Biochemist: The target is 2-amino-1-hydroxyethylphosphonate dioxygenase (glycine-forming), a bacterial enzyme, and the sequence may be one domain of it.
Target sequence: MPTPAQIIDSTFALYAHHGSDDYIGEAITQLEHMSQAAQLAMAEGFDDEVVLAAFFHDIGHLCGGDASMGGYGVVSHERIGAEYLRRCGFGERMARLVQYHVEAKRYLTLRQAGYYQRLSEASRRTLEYQGGVMSEAEADAFERDPLFEVSLRMREWDERAKEVGVPVVDLDGLKQRALALL
Starting nanobody: QVQLVESGGGVVQPGRSLRLSCAASGSTSDIILMGWYRQAPGKQRELVASIITDVDFINYADSVKGRFTISRDNSKNTMYLQMNSLKPEDTAVYYCYALSVEYERGSSYDVSEYWGQGTQVTVSS

Predicted structure:
Amino acid sequence: MPTPAQIIDSTFALYAHHGSDDYIGEAITQLEHMSQAAQLAMAEGFDDEVVLAAFFHDIGHLCGGDASMGGYGVVSHERIGAEYLRRCGFGERMARLVQYHVEAKRYLTLRQAGYYQRLSEASRRTLEYQGGVMSEAEADAFERDPLFEVSLRMREWDERAKEVGVPVVDLDGLKQRALALL
Amino acid sequence: QVQLVESGGGVVQPGRSLRLSCAASGSTSDIILMGWYRQAPGKQRELVASIITDVDFINYADSVKGRFTISRDNSKNTMYLQMNSLKPEDTAVYYCYALSVEYERGSSYDVSEYWGQGTQVTVSS
């Protein structure tokens, strides 16, 4: 049985290879993108589980071990990432926040005027593969989820985490926070 | 260093099965992820299946779910891909893949990729 420390080392090692690859359609790396999402969550005062959900939100793109992260990205990366984090021993709240960052995009395309037009090209292109605009029934159910409000914050951080020149978050510090949650 | 050797490819009729093997040798204890990729003529290389070894997390491409099964025999350092209900669309060169991490002094990781030479799978009448 792997120890929590071994699990954390393997998880962060996925970033060591693919985290320096360009983020699709943007001028930053995958690691920079996820690092910025975590920094935004910290700046808004959220607990470590939310901060790490923000950091891990795109980890599903890294779980295949593709030598190139170029091209179109991984379909269902949010479900893959959530399943991976559950397998590691993280709680349901973290896993659901990771999974819901795509559902939040689908929700906002239904409920917020102008949201679709403000999406990046990559986010618009991927929406079709992710199930498209949420139905009214799906949106009503999502609004009742206890994680609804935080999921909208996660989506906002995902969309904002595209700034050039922002230093990567303290990775050793994040490892310690992640280890404490296991 | 890691070496990967694939075997088990061939020509089969639709609906039949094949089992691919990937024997790993060398510094295999440093491998954190293994997988199978395939490349059909004129197409990009795509993930078929992968295992993150510490937690045995398995990921399949949607096109093969329910038909293909990835597995490992750690005593033989061998990974397998059981391919059932083969379709003409599965015709491709199949590559074994491994991602290895060799810990450096400090907090840095030294990450290496390894690919097999590939084995041809052809599904046709």
């Amino acid at each position: 049985m792997p120890t929590p420390a071994q699990i954390i080392d393997s998880t962060f090692a996925l970033y060591a290879h693919h985290g320096s690859d360009d983020y699709i359609g943007e001028a930053i790396t995958q690691l920079e993108h996820m690092s910025q999402a975590a920094q935004l969550a910290m700046a808004e005062g959220f607990d470590d589980e939310v901060v790490l959900a923000a950091f891990f939100h795109d980890i599903g793109h890294l779980c295949g071990g593709d030598a190139s992260m170029g091209g179109y990205g991984v379909v269902s990366h949010e479900r893959i990432g959530a399943e991976y984090l559950r397998r590691c021993g993280f709680g349901e709240r973290m896993a659901r926040l990771v999974q819901y960052h795509v559902e939040a995009k689908r929700y906002l395309t239904l409920r917020q005027a102008g949201y679709y037009q403000r999406l990046s090209e990559a986010s618009r292109r991927t929406l079709e593969y992710q199930g498209g605009v949420m139905s009214e029934a799906e949106a009503d159910a999502f609004e009742r989820d206890p994680l609804f409000e935080v999921s909208l914050r996660m989506r906002e951080w995902d969309e904002r985490a595209k700034e050039v020149g922002v230093p990567v978050v303290d990775l050793d510090g994040l490892k310690q926070r992640a280890l404490a949650l296991l | 260093q890691v070496q990967l050797v694939e075997s088990g490819g061939g020509v089969v009729q639709p609906g039949r099965s094949l089992r691919l093997s990937c024997a790993a040798s060398g510094s295999t204890s440093d491998i954190i992820l293994m997988g199978w990729y395939r490349q059909a003529p004129g197409k990009q290389r795509e993930l078929v299946a992968s295992i993150i070894t510490d937690v045995d997390f398995i990921n399949y491409a949607d096109s093969v779910k329910g038909r293909f099964t990835i597995s490992r025999d750690n005593s033989k350092n061998t990974m397998y891909l059981q391919m059932n209900s083969l379709k003409p669309e599965d015709t491709a060169v199949y590559y074994c893949y491994a991602l290895s991490v060799e810990y450096e002094r400090g907090s840095s990781y030294d990450v290496s990729e390894y690919w097999g030479q590939g084995t041809q799978v052809t599904v046709s009448s």
Every structure and every binding effect discussed here is inferred by computation; none has been observed in an experiment. Residues are numbered sequentially along each chain. Step one is Tyr103Lys, in the nanobody's CDR3 loop. What happens?

Structural biologist: Computed binding stays about level, so the starting design remains the baseline. Tyr103 has no steady contact with the target there. Lys103 forms a salt bridge with the target's Asp9, a helix residue, and the binder's Asp54 also comes to rest against the target's Ser10. The positive lysine suits the negative aspartate, but the contacts don't show why this new pairing brings no predicted gain.

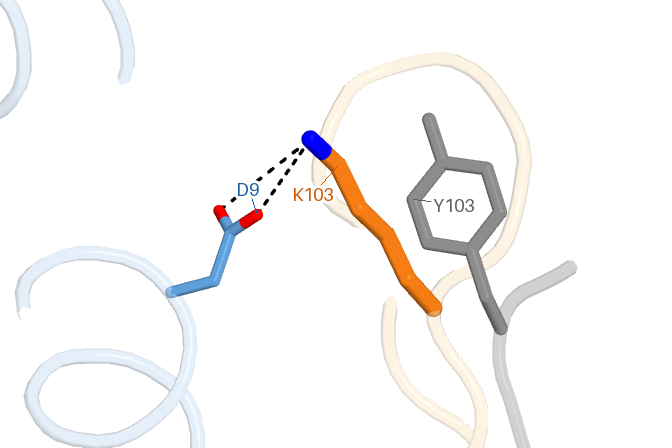
Close-up of Tyr103Lys, with the old side chain in gray, the new one in orange and the target's Asp9 in blue. These views use one predicted model apiece and draw its polar contacts as dashes; the discussion ignores those that don't recur across predictions.

Biochemist: The next swap is Asp56Leu, in CDR2, again on the starting design.

Structural biologist: Computed binding goes down, and the baseline is unchanged. Asp56 touches the target's Arg87 only lightly, and Leu56 does no more. The whole pose shifts, though. The side chain of the binder's Tyr37 loses its hydrogen bond to the backbone of the target's Gly64, and Tyr109 leaves the target's Ala13. In partial exchange, Ile52 reaches the target's Leu14 and Val55 reaches Cys88. One likely factor is charge: leucine cannot offer the positive Arg87 the negative partner that aspartate can.

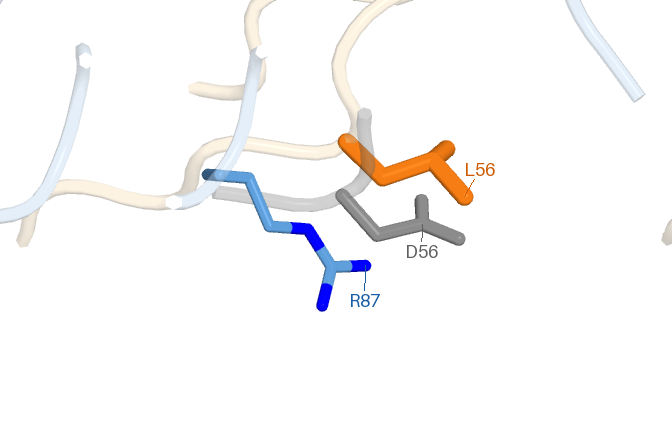
Close-up of Asp56Leu beside the target's Arg87.

Biochemist: One position along in CDR2, the swap is Phe57Ile. How does the baseline take it?

Structural biologist: Computed binding goes down by a large margin, so Phe57 stays. In the baseline, this phenylalanine lies against five target residues: Cys63, Ile80, Glu83, Tyr84 and Arg87. With Ile57, the model no longer settles on a reliable placement, so there are no new contacts to interpret. Isoleucine is also greasy, which suggests that hydrophobic character alone is not enough here. The size and flat aromatic ring of phenylalanine probably matter.

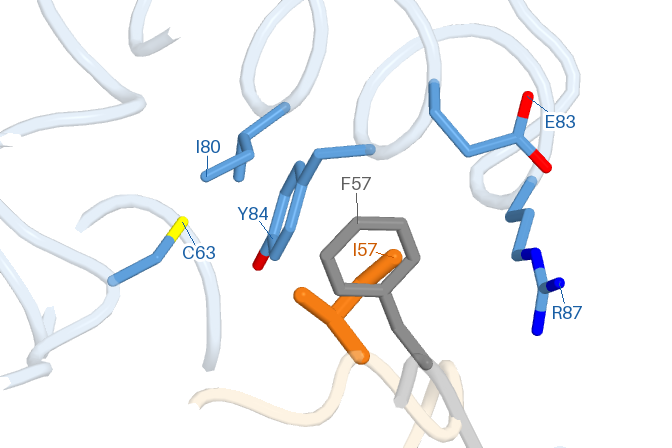
Close-up of Phe57Ile with the target's Cys63, Ile80, Glu83, Tyr84 and Arg87.

Biochemist: Now two swaps arrive together: Ile52Tyr + Val111Thr, the first in CDR2 and the second in CDR3.

Structural biologist: Computed binding goes up, and both swaps are carried into the new baseline. Ile52 sits on the target's Cys63 and Tyr84; Tyr52 keeps Tyr84 and adds Leu14. Val111 rests on the target's Ala16 and His17; Thr111 gives up Ala16 but hydrogen-bonds to His17 while still lying against it.

There are changes nearby as well. Leu47 gains the target's Gly65, Asp54 gains Gln6 and Val55 gains Cys88. Against that, Tyr37 loses its bond to the backbone of Gly64, and Val55 loses both Ile7 and its own backbone's hydrogen bond to Arg87. Threonine's polar group plausibly suits His17 better than valine does, but with two swaps made at once, neither can be given the credit.

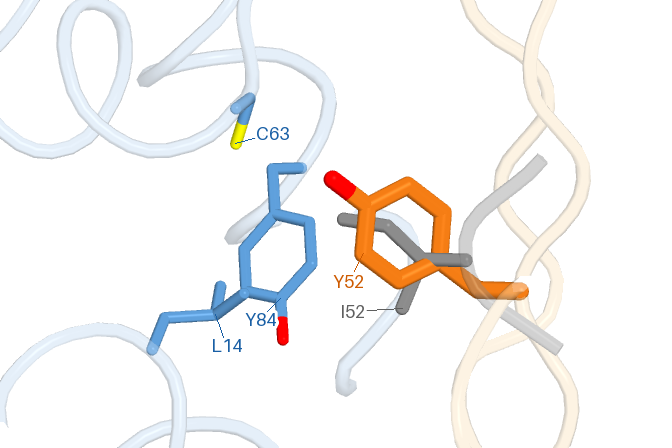
Close-up of Ile52Tyr from this double swap, with the target's Leu14, Cys63 and Tyr84.

Biochemist: With Tyr52 and Thr111 in the baseline, the next pair is Gly106Pro + Tyr109Trp, both in CDR3.

Structural biologist: Computed binding goes down, so neither is kept. Gly106 makes only slight contact with the target's Asp172 and Lys175, and Pro106 keeps just the touch on Asp172. Tyr109 does far more: it hydrogen-bonds to the target's Asp9 and Lys175 and lies against Asp9, Phe12, Ala13 and Ala16. Trp109 has neither hydrogen bond and rests on Ala16 and Leu171. Elsewhere, the side chain of Asn59 gains a hydrogen bond to the backbone of Cys63. The lost polar contacts at 109 may well account for much of the drop, though the proline could contribute too.

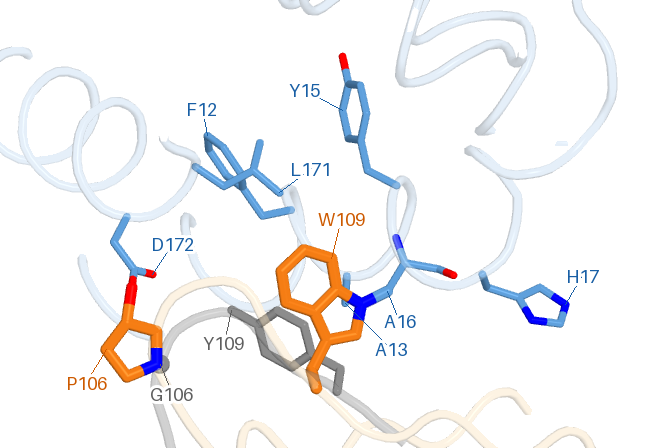
Close-up of Gly106Pro + Tyr109Trp with the target's Phe12, Ala13, Tyr15, Ala16, His17, Leu171 and Asp172.

Biochemist: Position 106 also gets a swap by itself: Gly106Met.

Structural biologist: Computed binding goes down here as well, and Gly106 remains. Met106 actually gains contact, lying against the target's Phe12 and Leu171 where glycine only grazed Asp172 and Lys175. Asn59 again picks up its bond to the backbone of Cys63. The loss is at the neighboring Tyr109, which no longer touches or hydrogen-bonds to Asp9. A plausible reading is that the bulkier methionine wins its own contacts at Tyr109's expense.

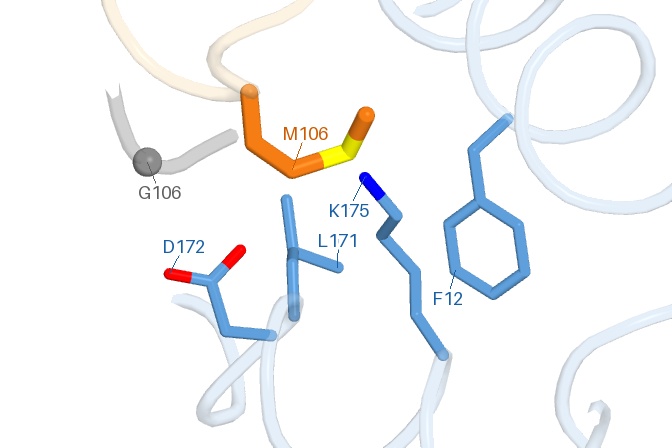
Close-up of Gly106Met, with the old binder laid onto the new pose, and the target's Phe12, Leu171, Asp172 and Lys175.

Biochemist: Back in CDR2, the swap is Tyr52Leu.

Structural biologist: Computed binding goes down, and Tyr52 stays in the baseline. Leu52 keeps the tyrosine's contacts with the target's Leu14 and Tyr84 and even adds Cys63. Ile32 gains Ala13, Asp54 trades Gln6 for Ser10, and Val55 trades Cys88 for Ile7. The notable loss is the salt bridge between the binder's Asp56 and the target's Arg87. So leucine is not short of greasy contact at 52; the drop more likely reflects that missing charge pair.

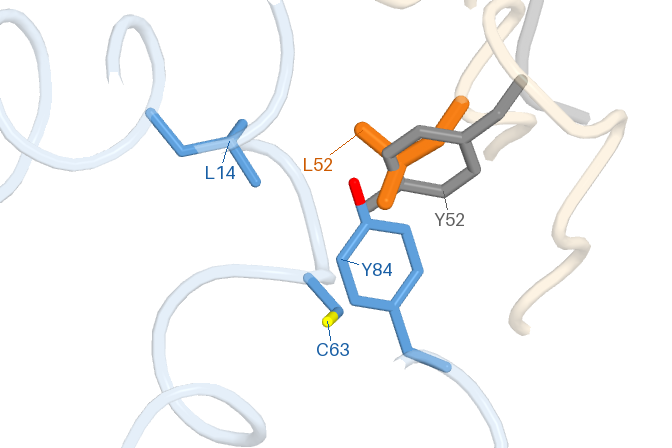
Close-up of Tyr52Leu with the target's Leu14, Cys63 and Tyr84.

Biochemist: Next comes Ser107Gly, in CDR3.

Structural biologist: Computed binding goes up, and Gly107 joins Tyr52 and Thr111 in the baseline. The contacts don't explain it. The backbone at Ser107 hydrogen-bonds to the target's Asp172, and that bond is gone with Gly107, which only brushes Asp172 and Lys175. Perhaps the smaller residue lets this stretch of the loop sit more comfortably, but that is a guess from size alone.

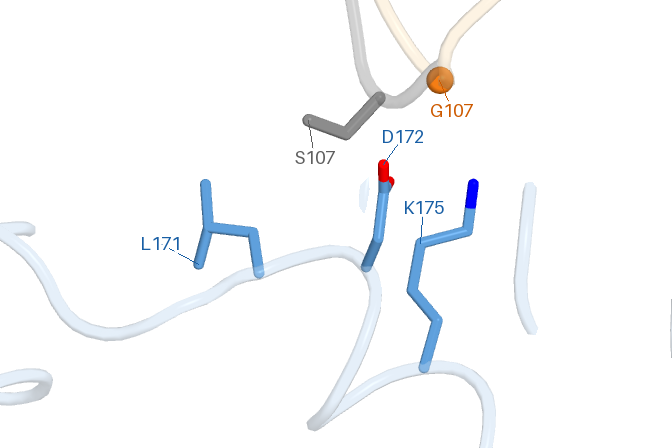
Close-up of Ser107Gly with the target's Leu171, Asp172 and Lys175.

Biochemist: Position 103 returns, this time as Tyr103Phe.

Structural biologist: Computed binding goes down, and steeply, so Tyr103 is retained. In this baseline, Tyr103 lies against the target's Asp9. With Phe103, the predicted pose is no longer dependable. The swap removes only a hydroxyl group, which suggests that a polar group is welcome beside the charged Asp9. That would also fit the lysine tried earlier, which held its ground. Still, the size of this fall is more than one contact can explain.

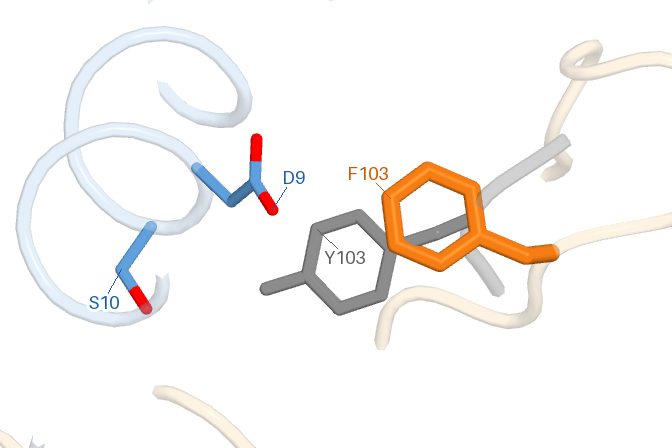
Close-up of Tyr103Phe, laid onto the earlier design's pose, with the target's Asp9 and Ser10.

Biochemist: Phe57 is tested again too, now as Phe57Val.

Structural biologist: Computed binding goes down sharply, and the baseline keeps Phe57. The phenylalanine still covers Cys63, Ile80, Glu83, Tyr84 and Arg87 on the target, and with Val57 the model again finds no trustworthy arrangement. Valine, like isoleucine, is greasy but has no ring and is smaller than phenylalanine. The two results together point to the same inference: this site calls for a large aromatic side chain.

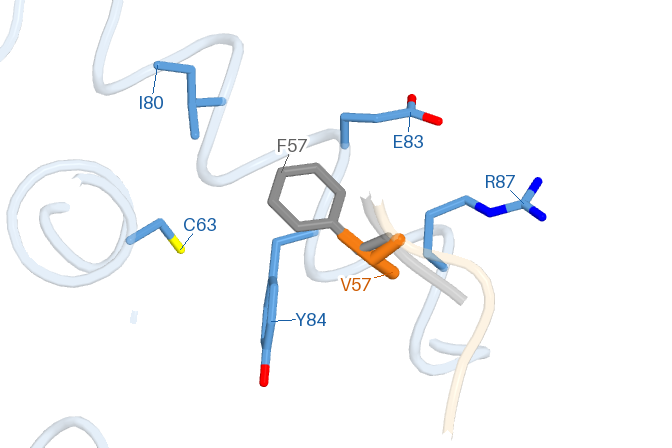
Close-up of Phe57Val, laid onto the earlier design's pose, with the target's Cys63, Ile80, Glu83, Tyr84 and Arg87.

Biochemist: Thr111Val puts the original CDR3 residue back, but on the current baseline. Does it matter?

Structural biologist: It does: computed binding goes down a long way, and Thr111 stays. Thr111 hydrogen-bonds to the target's His17 and lies against it. Valine has a similar size but cannot make that bond, which is the likeliest reason for a loss. Yet the starting design carried Val111 and still gave a usable pose, so the severity seems to depend on the rest of the baseline. Here the model cannot place the variant with any assurance.

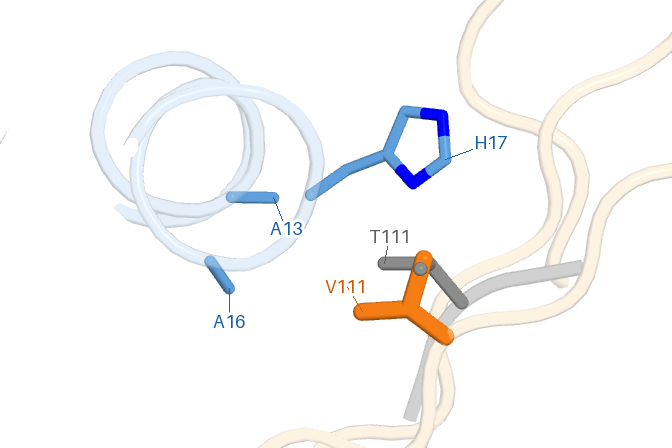
Close-up of Thr111Val with the target's Ala13, Ala16 and His17.

Biochemist: Also in CDR3, the swap is Val101Ala.

Structural biologist: Computed binding goes down heavily, leaving Val101 in place. Val101 rests on the target's Ala13, a small helix residue. Alanine is smaller still and would probably fill that spot less well. The variant's predicted pose is too uncertain to read, and a single modest contact hardly explains so large a drop.

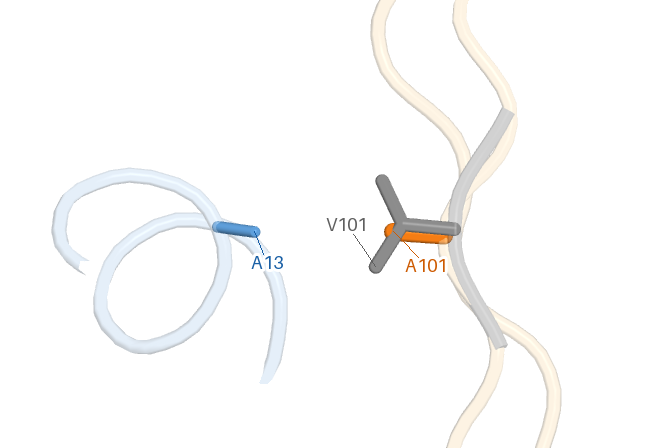
Close-up of Val101Ala, laid onto the earlier design's pose, with the target's Ala13.

Biochemist: Tyr52Leu is repeated, now on the baseline that includes Gly107.

Structural biologist: Computed binding goes down again, this time by a wide margin, and Tyr52 holds its place. In this baseline, the side chain of Tyr52 also hydrogen-bonds to the backbone of the target's Cys63. Leu52 touches Leu14, Cys63 and Tyr84 but cannot make that bond.

The pose moves as well. Asp56 loses its salt bridge with Arg87 and its backbone's hydrogen bond to the same residue, while Asp54 leaves Pro2. Ile32 gains Ala13, Leu33 gains Gly64, and the Tyr37 side chain bonds to the backbone of Asp66, but these don't make up the difference in the prediction. Losing polar contacts at both 52 and 56 is the probable cause.

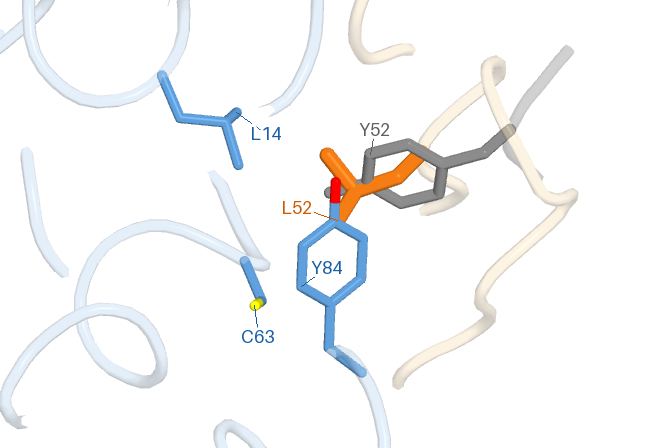
Close-up of Tyr52Leu on the later baseline, with the target's Leu14, Cys63 and Tyr84.

Biochemist: Position 107 gets another residue: Gly107Val.

Structural biologist: Computed binding goes down severely, so Gly107 is kept. Glycine only skims the target's Asp172 and Lys175, so little direct contact is at stake. With Val107, no reliable pose emerges. Valine is much bulkier than glycine, and that bulk may be poorly tolerated here, in line with the earlier change from serine to glycine.

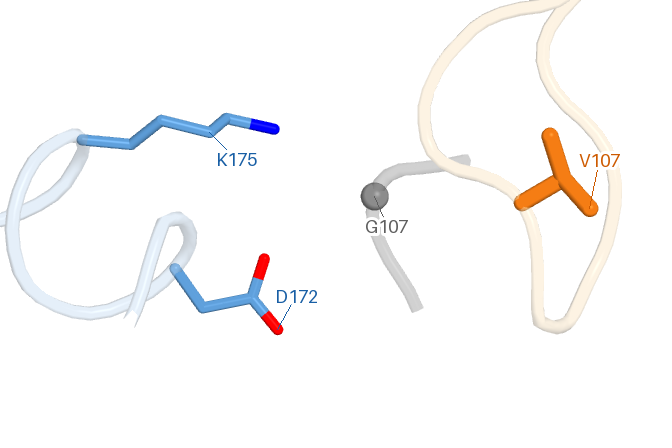
Close-up of Gly107Val, laid onto the earlier design's pose, with the target's Asp172 and Lys175.

Biochemist: In CDR2, the swap is Asp54Val.

Structural biologist: Computed binding goes up, and Val54 enters the baseline. Asp54 touches the target's Pro2 and Gln6 and hydrogen-bonds to Ser10. Val54 gives up Pro2 and that hydrogen bond, but lies against Gln6, Ile7 and Ser10. The gain of greasy Ile7 suits a greasy valine, and in the prediction this seems to outweigh the lost polar contact.

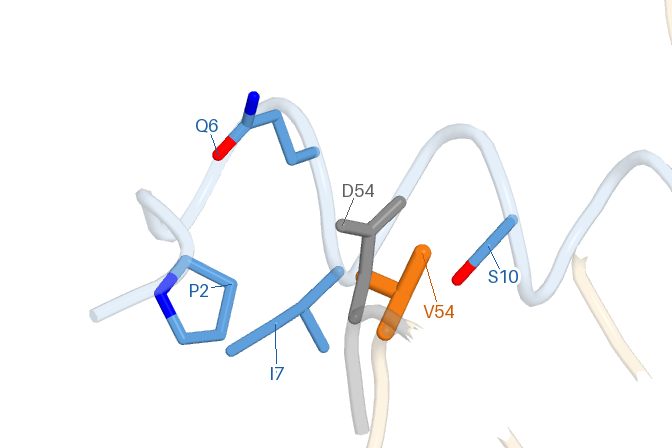
Close-up of Asp54Val with the target's Pro2, Gln6, Ile7 and Ser10.

Biochemist: With Val54 in place, the next pair is Asp56Phe + Tyr103Trp, one in CDR2 and one in CDR3.

Structural biologist: Computed binding goes down very substantially, and neither swap is kept. Asp56 holds the target's Arg87 through a salt bridge, a hydrogen bond from its backbone and direct contact; Phe56 leaves only a faint touch. Trp103 stays against Asp9 and adds a hydrogen bond to it. Meanwhile, Phe57 loses Arg87, and the binder's Glu46 ends up near the target's Asp66, two negative charges close together. The broken charge pair at 56 is the more visible loss, but the swaps came together, so the blame can't be divided with certainty.

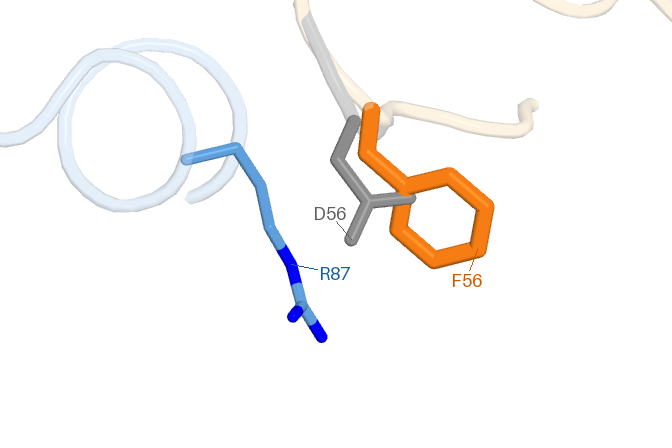
Close-up of Asp56Phe from this double swap, with the target's Arg87.

Biochemist: Which design stands as the overall best, then?

Structural biologist: The baseline with Ile52Tyr, Asp54Val, Ser107Gly and Val111Thr. Its computed binding is far above that of the starting design, and its predicted interface is a confident one, though whether it binds in reality is unknown.
Final nanobody: QVQLVESGGGVVQPGRSLRLSCAASGSTSDIILMGWYRQAPGKQRELVASIYTVVDFINYADSVKGRFTISRDNSKNTMYLQMNSLKPEDTAVYYCYALSVEYERGGSYDTSEYWGQGTQVTVSS

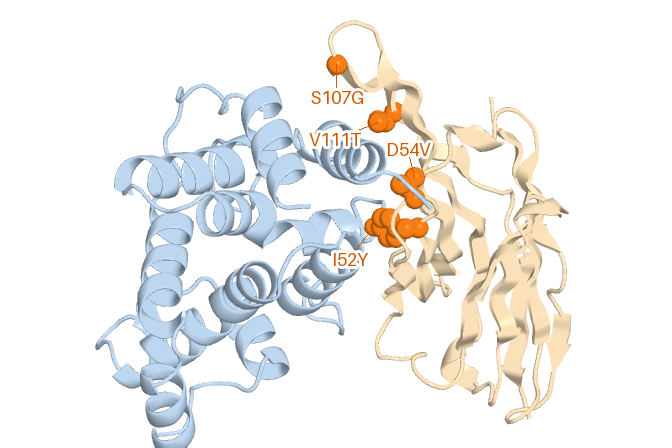
The whole final complex, with the target in pale blue, the binder in pale orange and the side chains that differ from the start as orange spheres.

Biochemist: What does this target want from a binder?

Structural biologist: In CDR2, the predictions favor a large aromatic at 57, set among Ile80, Glu83, Tyr84 and Arg87; isoleucine and valine both fail there. They favor an acid at 56 to pair with Arg87, since leucine does worse, as does phenylalanine in a paired swap. Tyrosine beats leucine at 52 on two baselines, although its advantage over isoleucine was only seen alongside Thr111. At 54, a small greasy valine near Ile7 is preferred to aspartate.

In CDR3, position 111 favors threonine, which can hydrogen-bond to His17, and 101 favors valine over alanine against Ala13. Beside Asp9, position 103 favors tyrosine over phenylalanine; lysine matched tyrosine, but only in the starting design, and tryptophan was never tried alone. Tyr109 looks valuable for reaching Asp9 and Lys175, though its replacement by tryptophan came with a proline at 106.

Biochemist: And what is best avoided?

Structural biologist: Bulk at 106 and 107, where the predictions favor glycine, and the loss of polar or charged partners facing Asp9, His17 and Arg87. Extra contact is no guarantee either: Met106 and Leu52 both gained some, and computed binding still fell.